The target is an Ig-like domain repeat protein from Kribbella, possibly a single domain of it: MTDSAYEIEVSYHQFYLVVQDASPVLDPATVGPVLALDPQVPSAVIVRTGCADGPVNVTVRIGVEPLPDLATAGDRWEVGEQLVIPVEGDLYLVPPMGGPAYVVYTPPTPGLHLVRVLARGRTTHYDAVVWESSEDYDITITPVGSDPGRRTTGDDGLYRD

The starting design is a helical minibinder of 63 residues: GIDLDNVEEMTILDLKRSFIEAAKYYTAEEIKEMFNKVMEKAPEEKKAEFLKMYKYFKRKFLQ

Computed backbone of the complex, before any changes:
């Protein structure tokens, strides 16, 4: 069980969770309140941030965790989303415009994985260039045998569709 | 490169993104010279914020 914390650079309201050397392009048909996809890069998730550019805090954990009841969560998470992607190799946290990237997950075998992302602080400096992190993201990754469906919890008012 | 002719009109985000792109192709010494030229042209009221951007950029992108 690994619980690792990272500071990742956001550009254009995004950072990526993606296989090595891939660069996903957000497909408007796939956007949710927290996550977006690129059908041309299946082993990727685009995380949509409040700040336009600057650092955010990301914790990555491995394991199956349900979407929480955000009214009772001790860490005061504001919004979350989960979906399934195929994972064909090591996953990295990647800044879209460059900067430090981190390998965060090596699949035990290639296959479907459930990715859950919780977010807080996205409204504090919405659409701003920031120089210190004020947004937190909690990402869990786990292998699954089937797709339980894309789901959301909470609402911070951003990216409503 | 960085368009020194339009520094007075650049937002801090424009400048940050220009330096991030420049870091892919230029040495740290070349980038420092580019920033010095930007500061020579920058409006006085923007200089503090441009310097803050540059210090952040160096820490995150010029390792």
């Amino acid at each position: 069980m690994t619980d690792s914390a990272y500071e990742i650079e956001v550009s254009y309201h995004q950072f990526y969770l993606v296989v090595q050397d891939a660069s996903p392009v957000l497909d408007p048909a796939t956007v949710g309140p927290v996550l977006a996809l690129d059908p041309q890069v299946p082993s990727a998730v685009i995380v949509r941030t409040g700040c336009a550019d600057g650092p955010v805090n990301v914790t990555v954990r491995i394991g199956v965790e349900p979407l929480p009841d955000l009214a009772t969560a001790g860490d005061r998470w504001e919004v979350g989303e989960q979906l399934v992607i195929p994972v064909e190799g090591d996953l990295y946290l990647v800044p879209p415009m460059g900067g430090p990237a981190y390998v965060v997950y090596t699949p035990p075998t290639p296959g479907l994985h459930l990715v859950r992302v919780l977010a807080r602080g996205r409204t504090t400096h919405y659409d701003a260039v920031v120089w210190e992190s004020s947004e937190d993201y909690d990402i869990t990754i786990t292998p699954v045998g089937s797709d339980p469906g894309r789901r959301t919890t909470g609402d911070d008012g951003l990216y409503r569709d | 490169g960085i368009d020194l002719d339009n520094v007075e009109e650049m937002t801090i985000l424009d400048l940050k993104r220009s330096f991030i792109e420049a870091a892919k192709y230029y040495t740290a010494e070349e980038i420092k010279e580019m920033f010095n030229k930007v500061m020579e042209k920058a409006p006085e009221e923007k200089k503090a914020e441009f310097l803050k951007m540059y210090k952040y950029f160096k820490r995150k992108f010029l390792q």

The site on the target takes in E7, E9, S11 and P55 on strands, and Y12, D53, G54, M97, G98, G99, P100, V129 and W131 in loops. All structures and binding effects here are model predictions, and experiments might show otherwise. Each variant is built on the current lead, the best design so far, and compared with it. At first that is the starting design, which the prediction cannot place reliably on the target.

Take K to H at position 16 and K to V at 24, in the binder's first helix, with K to M at 52, in its third. None of these lysines has a known partner. Is the variant predicted to bind more tightly or more loosely? More loosely. Removing their positive charges yields no defined complex, and the start remains the current lead.

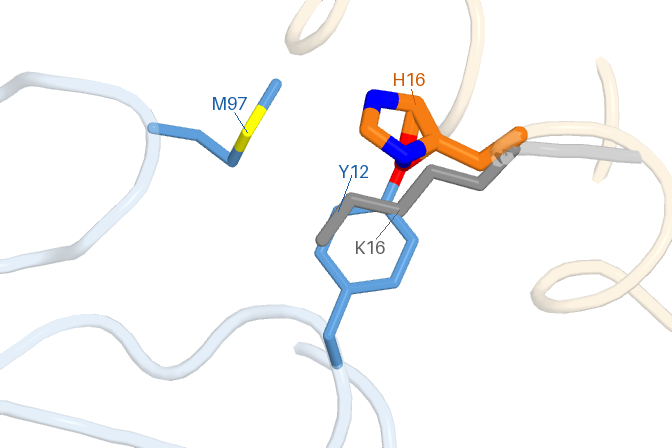
K to H at position 16 near target Y12 and M97, with the old binder laid onto the new pose; in close-ups the old side chain is gray, the new one orange and target residues blue. Dashes in these pictures mark polar contacts in a single prediction; the text follows the consensus of the predictions, so the two can differ.

How do R to H at position 17, E to Q at 21 and Y to F at 56 look for binding, given old residues with no established contacts? Poor: predicted binding deteriorates. The first helix gives up charges and the third a hydroxyl, but no reliable pose appears to explain the result.

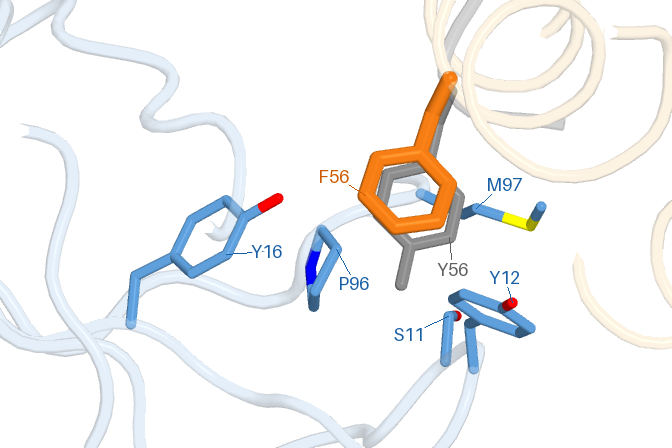
Y to F at position 56 near target S11, Y12 and M97, with the old binder overlaid on the new pose.

What happens with L to I at position 13, Y to L at 56 and R to Y at 59, where the original partners are also unknown? Binding is expected to weaken. The aromatic ring effectively moves about a turn along the third helix, and the binder's placement stays uncertain.

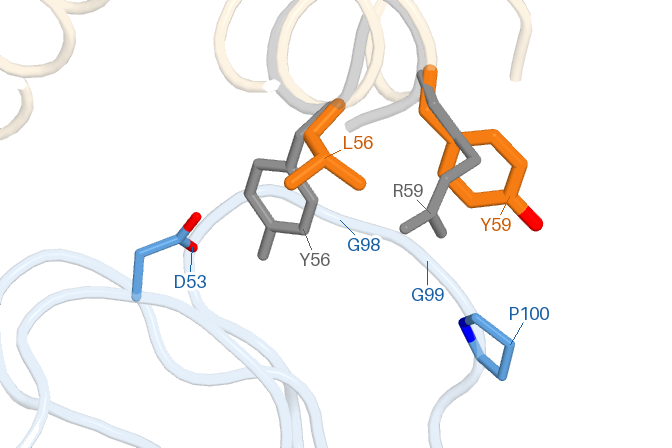
Y to L at position 56 and R to Y at 59 near target D53, G98, G99 and P100, with the old binder overlaid on the new pose.

Would K to Y at position 16 and K to F at 52, replacing lysines with no assigned contacts, leave binding unaffected? No, it is predicted to drop. Aromatic rings offer broad surfaces for packing, but these find no dependable place on the target.

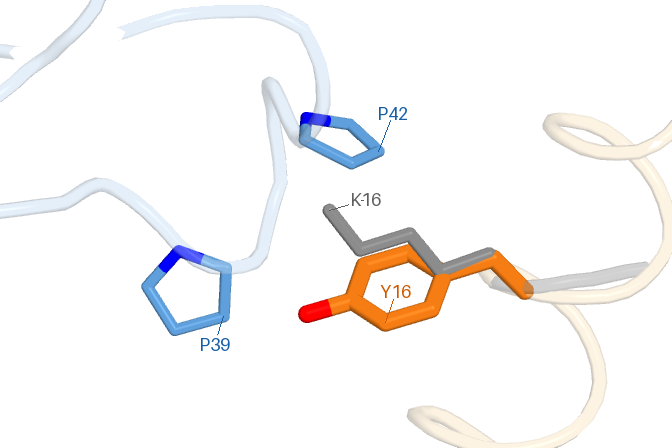
K to Y at position 16 near target P39 and P42, with the old binder overlaid on the new pose.

Near the end of the third helix, binder K60 and F61 have no settled partners. Is K to A at position 60 with F to W at 61 affinity-enhancing, affinity-reducing or neutral? Affinity-reducing, by prediction. A shorter side chain beside a larger ring still leaves the complex undefined.

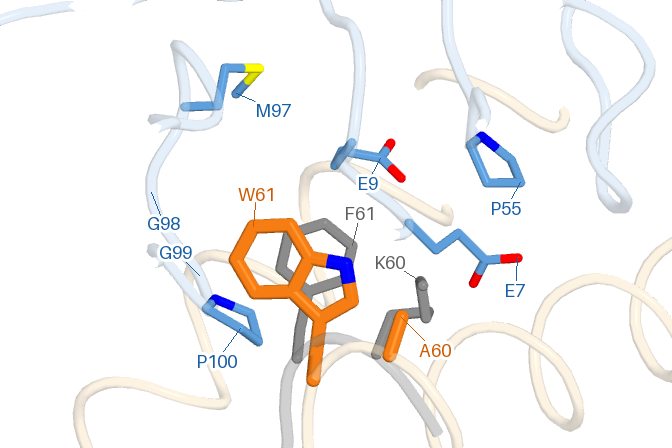
K to A at position 60 and F to W at 61 near target E7, E9, P55 and M97 to P100.

How would you classify R to M at position 17, Y to M at 56 and R to M at 59, all at positions without known contacts: enhancing, neutral or detrimental? The computed effect is detrimental. Methionine is flexible and can mould itself to nonpolar surfaces, yet no clear fit emerges.

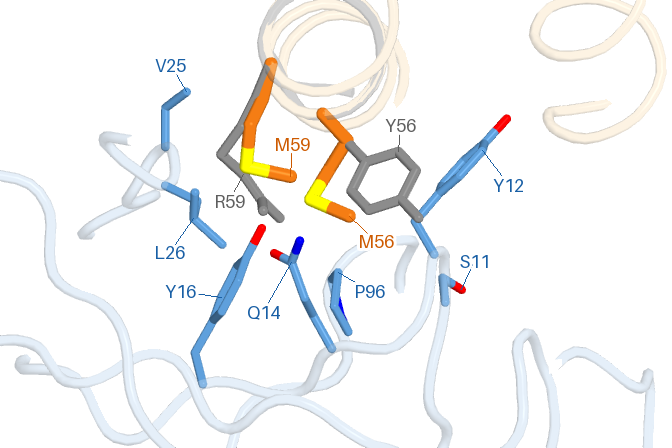
Y to M at position 56 and R to M at 59 near target Y12, Y16 and P96, with the old binder overlaid on the new pose.

Does K to D at position 24 with Y to L at 56, again replacing residues with no defined partners, make a tighter or a looser binder? Looser, in the model. Added negative charge may be unwelcome near an acidic site, though there is no trustworthy pose to check this against.

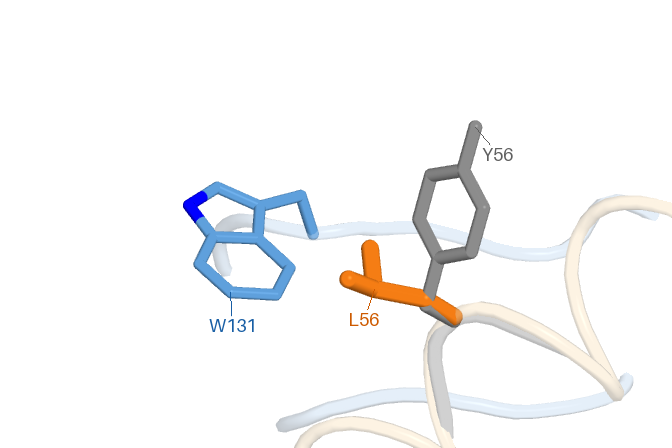
Y to L at position 56 near target W131, with the old binder overlaid on the new pose.

How does binding look with K to N at position 16, R to W at 17 and K to W at 24, all first-helix positions without established contacts? Poor, with a predicted decline. Trading positive charges for an amide and bulky rings does not anchor the helix.

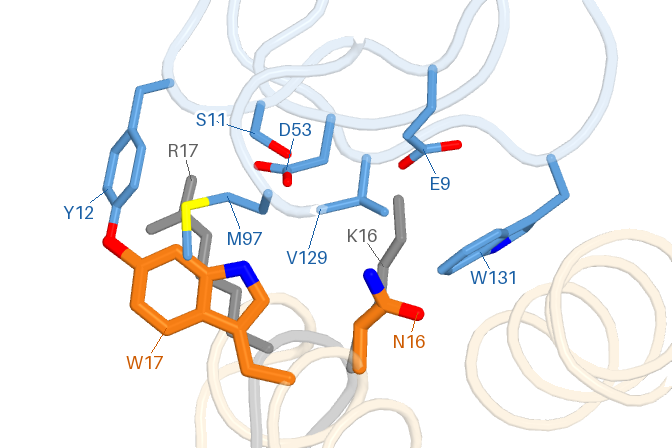
K to N at position 16 and R to W at 17 near target E9, S11, Y12, D53 and M97.

What happens when the binder carries I to A at position 20, M to I at 53 and K to I at 60, whose former residues have no assigned partners? Modelled binding deteriorates. Isoleucine's branched side chain is less comfortable in a helix than methionine or lysine, but with the pose unresolved the cause is unknown.

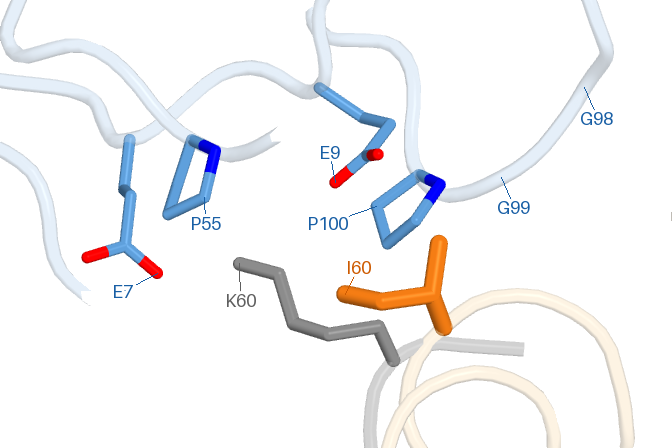
K to I at position 60 near target E7, E9, P55 and G98 to P100.

Is it true that R to Y at position 17, K to Q at 52 and M to A at 53, none with a known contact to lose, would leave binding unaffected? No, it is expected to fall. The third helix loses charge and nonpolar bulk, and the binder still has no settled position.

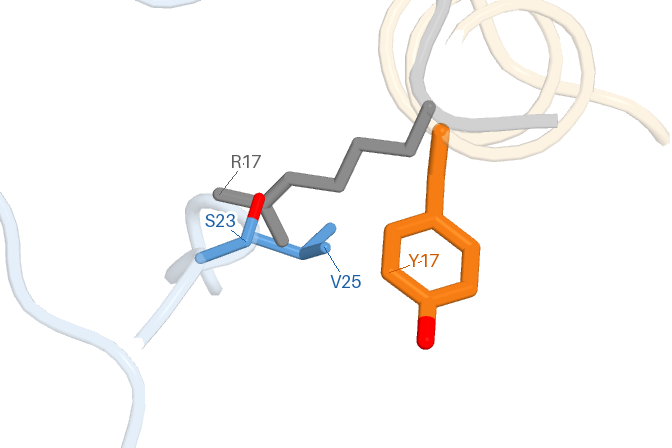
R to Y at position 17 near target S23 and V25, with the old binder overlaid on the new pose.

Now pair K to Q at position 52 and M to A at 53 with A to L at 22, another position with no identified partner. Does this enhance affinity, reduce it or leave it level? The prediction is a reduction. This pair has fared worse with either companion, though neither variant offers dependable contacts to say why.

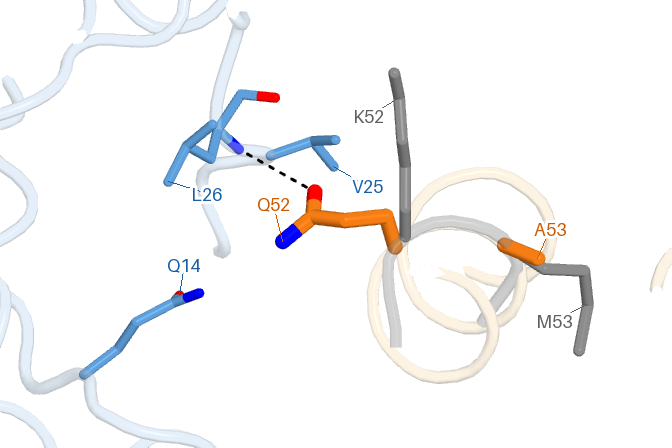
K to Q at position 52 and M to A at 53 near target Q14, V25 and L26, with the old binder overlaid on the new pose.

Is the combination of L to E at position 13, K to R at 52 and M to A at 53, whose old contacts are likewise unknown, enhancing, neutral or detrimental? Detrimental, as computed. Position 52 keeps its charge while nonpolar surface is lost elsewhere, and no reliable complex forms. The start is still the current lead.

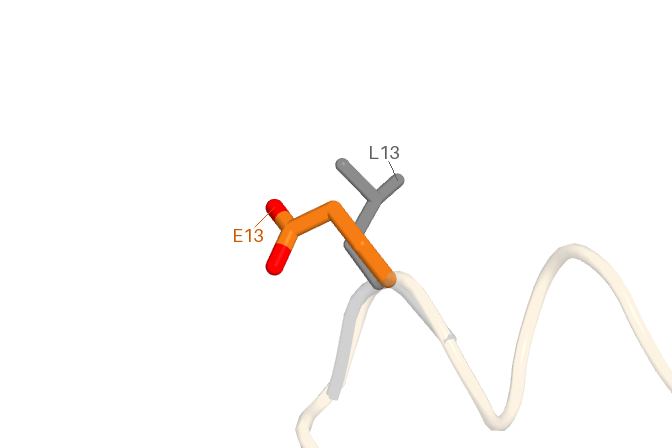
L to E at position 13, with the old binder overlaid on the new pose and no target residue close enough to draw.

Consider I to V at position 12 and R to H at 17, both in the first helix and neither with a defined partner. Is this variant tighter or looser? Tighter, the model predicts, and it becomes the current lead. A credible pose appears, with binder V12 resting against target W131, and binder H17 hydrogen bonding to target D53 and packing against M97. Histidine's compact ring plausibly suits a spot that asks for both polar bonding and packing. The same histidine failed to settle the pose alongside changes at 21 and 56, however, so neither change can take sole credit.

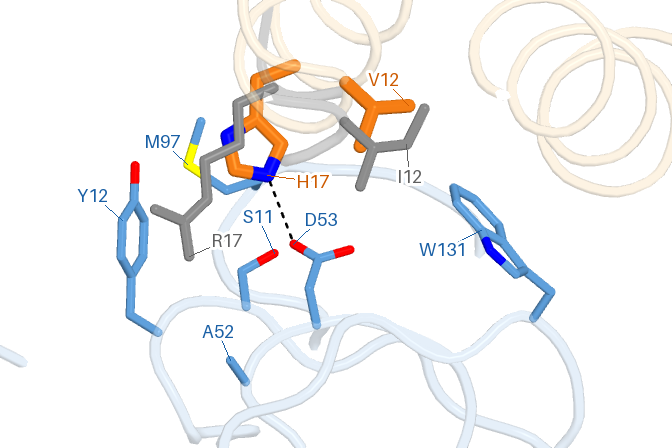
I to V at position 12 and R to H at 17 near target S11, Y12, D53, M97 and W131.

Binder L13 lies against target D53 and V129, while E29 and K37, in the second helix, make no lasting contact. How do L to V at position 13, E to D at 29 and K to Q at 37 look for binding? Very promising: predicted binding improves greatly, and all three carry forward. V13 keeps leucine's partners, D29 and Q37 remain off the interface, and binder H17 gains a hydrogen bond to target S11. The shorter valine may let the first helix sit closer, although its effect is not separated from the other changes.

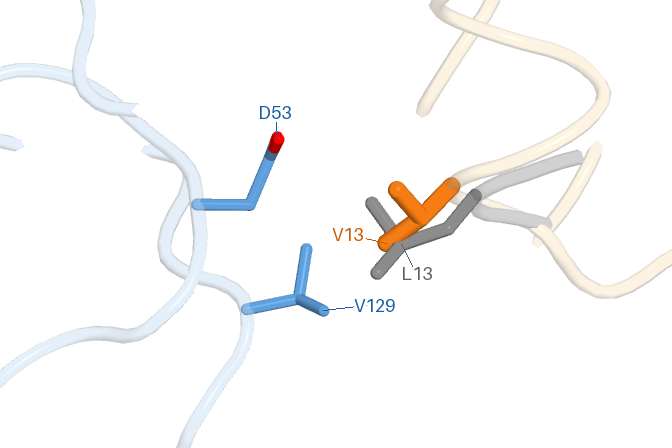
L to V at position 13 near target D53 and V129.

Binder H17 now hydrogen bonds to target S11 and D53 and packs against Y12 and M97. Binder Y56 hydrogen bonds to target E9 and packs against E9, P55 and W131, while V38 in the second helix has no steady partner. What happens with H to F at position 17, V to L at 38 and Y to R at 56? Binding is predicted to deteriorate sharply, and the current lead stands. The pose is no longer reliable. Phenylalanine cannot make histidine's hydrogen bonds, and arginine lacks tyrosine's aromatic face, so either loss could be responsible.

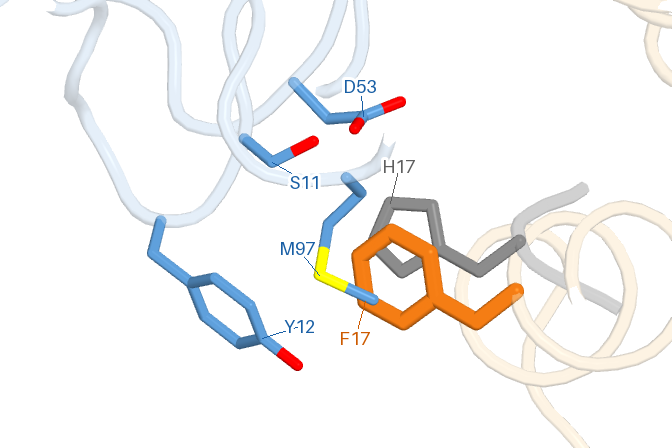
H to F at position 17 near target S11, Y12, D53 and M97.

Binder M53 packs against target W131, and H17 holds the contacts just described. Would H to Y at position 17 with M to A at 53 leave binding unaffected? No, it is expected to drop steeply, so neither change is kept. The defined pose disappears. Alanine is probably too short to reach the tryptophan, and tyrosine is bulkier than histidine, but this variant cannot apportion the blame.

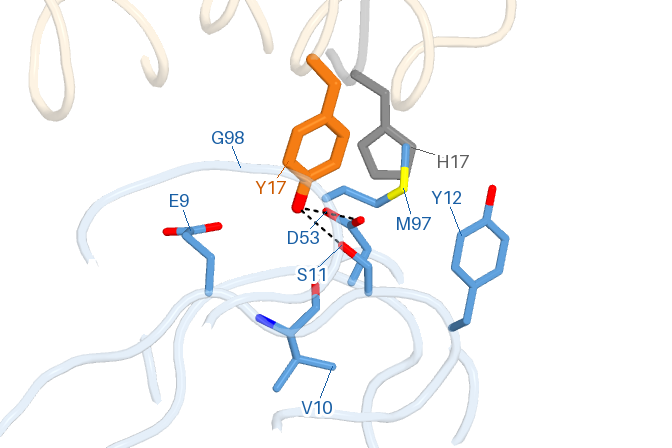
H to Y at position 17 near target S11, Y12, D53 and M97.

Suppose H to Y at position 17 comes instead with V to L at 13, where valine touches target D53 and V129, and K to E at 32, a second-helix position with no steady contact. Is that affinity-enhancing, affinity-reducing or neutral? Affinity-reducing in the prediction, and the current lead is unchanged.

This time the pose survives. Binder Y17 keeps the hydrogen bonds to target S11 and D53 and the packing on M97, but loses Y12. L13 keeps valine's partners and E32 stays off the interface, while binder R59 gains a salt bridge to target E7 and K60 packs against target E9. The larger residues at 13 and 17 may fit less snugly despite these gains. Since tyrosine can be accommodated here, the loss of M53 may have contributed to the previous collapse.

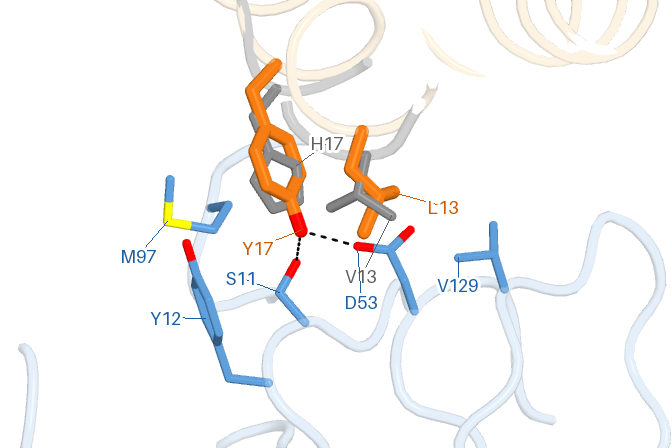
H to Y at position 17 and V to L at 13 near target S11, Y12, D53, M97 and V129.

Binder F61 packs against target E9, G99 and P100, whereas G1 at the chain's tip and K32 have no lasting partners. How would you classify G to S at position 1, K to E at 32 and F to L at 61: enhancing, neutral or detrimental? The computed effect is enhancing, and this variant becomes the current lead. L61 keeps only the contact with target E9, and S1 and E32 gain none. The contacts do not explain the improvement, though they suggest that a ring against G99 and P100 is dispensable.

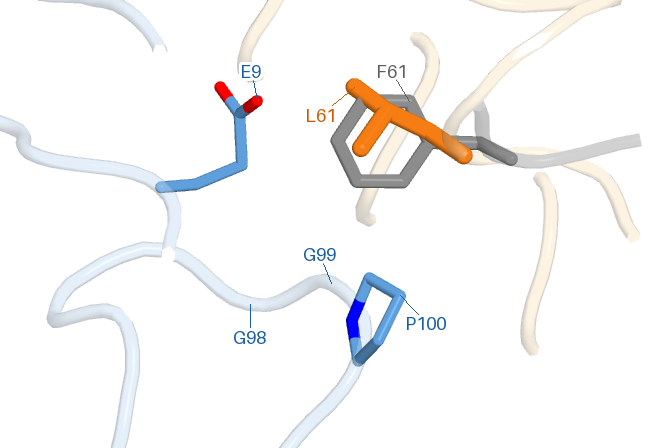
F to L at position 61 near target E9, G98, G99 and P100.

Binder V13 rests on target D53 and V129, and binder I20 on target G98. Do V to T at position 13 and I to S at 20 give a tighter or a looser binder? Far looser, by prediction, so both are discarded. T13 retains D53 but loses V129, and S20 only grazes M97 and G98. Threonine is nearly valine's shape, which suggests that polarity is the trouble at 13, while serine is probably too small to cover the glycine. How the loss divides between them is unknown.

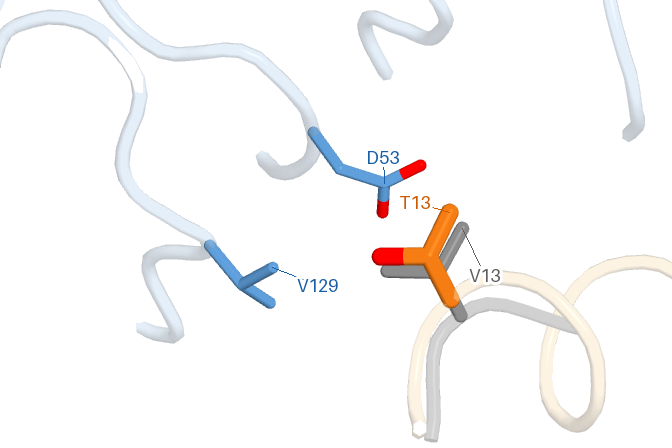
V to T at position 13 near target D53 and V129.

The best design overall carries S1, V12, V13, H17, D29, E32, Q37 and L61 as changes from the start. It is predicted to bind far better, with a well-defined interface, and its sequence is: SIDLDNVEEMTVVDLKHSFIEAAKYYTADEIEEMFNQVMEKAPEEKKAEFLKMYKYFKRKLLQ

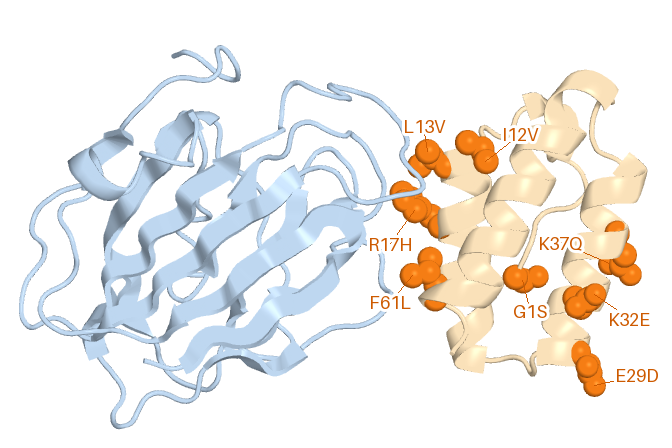
The whole final complex, with the target pale blue, the binder pale orange and side chains that differ from the start as orange spheres.

For this target, the predictions favor an interface carried by the binder's first and third helices. In the first, they favor compact nonpolar residues at 12 and 13, against target W131 and V129, and a larger nonpolar one at 20, over G98. At 17 they favor histidine, which hydrogen bonds to target S11 and D53 while packing against Y12 and M97.

In the third helix, binder K52, M53 and Y56 gather around target W131, which seems to suit long or aromatic side chains. Y56 also packs against target P55 and hydrogen bonds to E9, and a leucine at 61 is enough to reach that glutamate. Lysines complement the acidic site, with binder K16 forming salt bridges to target E9 and D53, and K60 to E7, although neither was varied once the pose was defined.

The predictions discourage polar replacements at 13 and 20, larger rings at 17, trimming M53 and giving up Y56. Because every change came with others, these cautions are firmer for the combinations tried than for any single residue.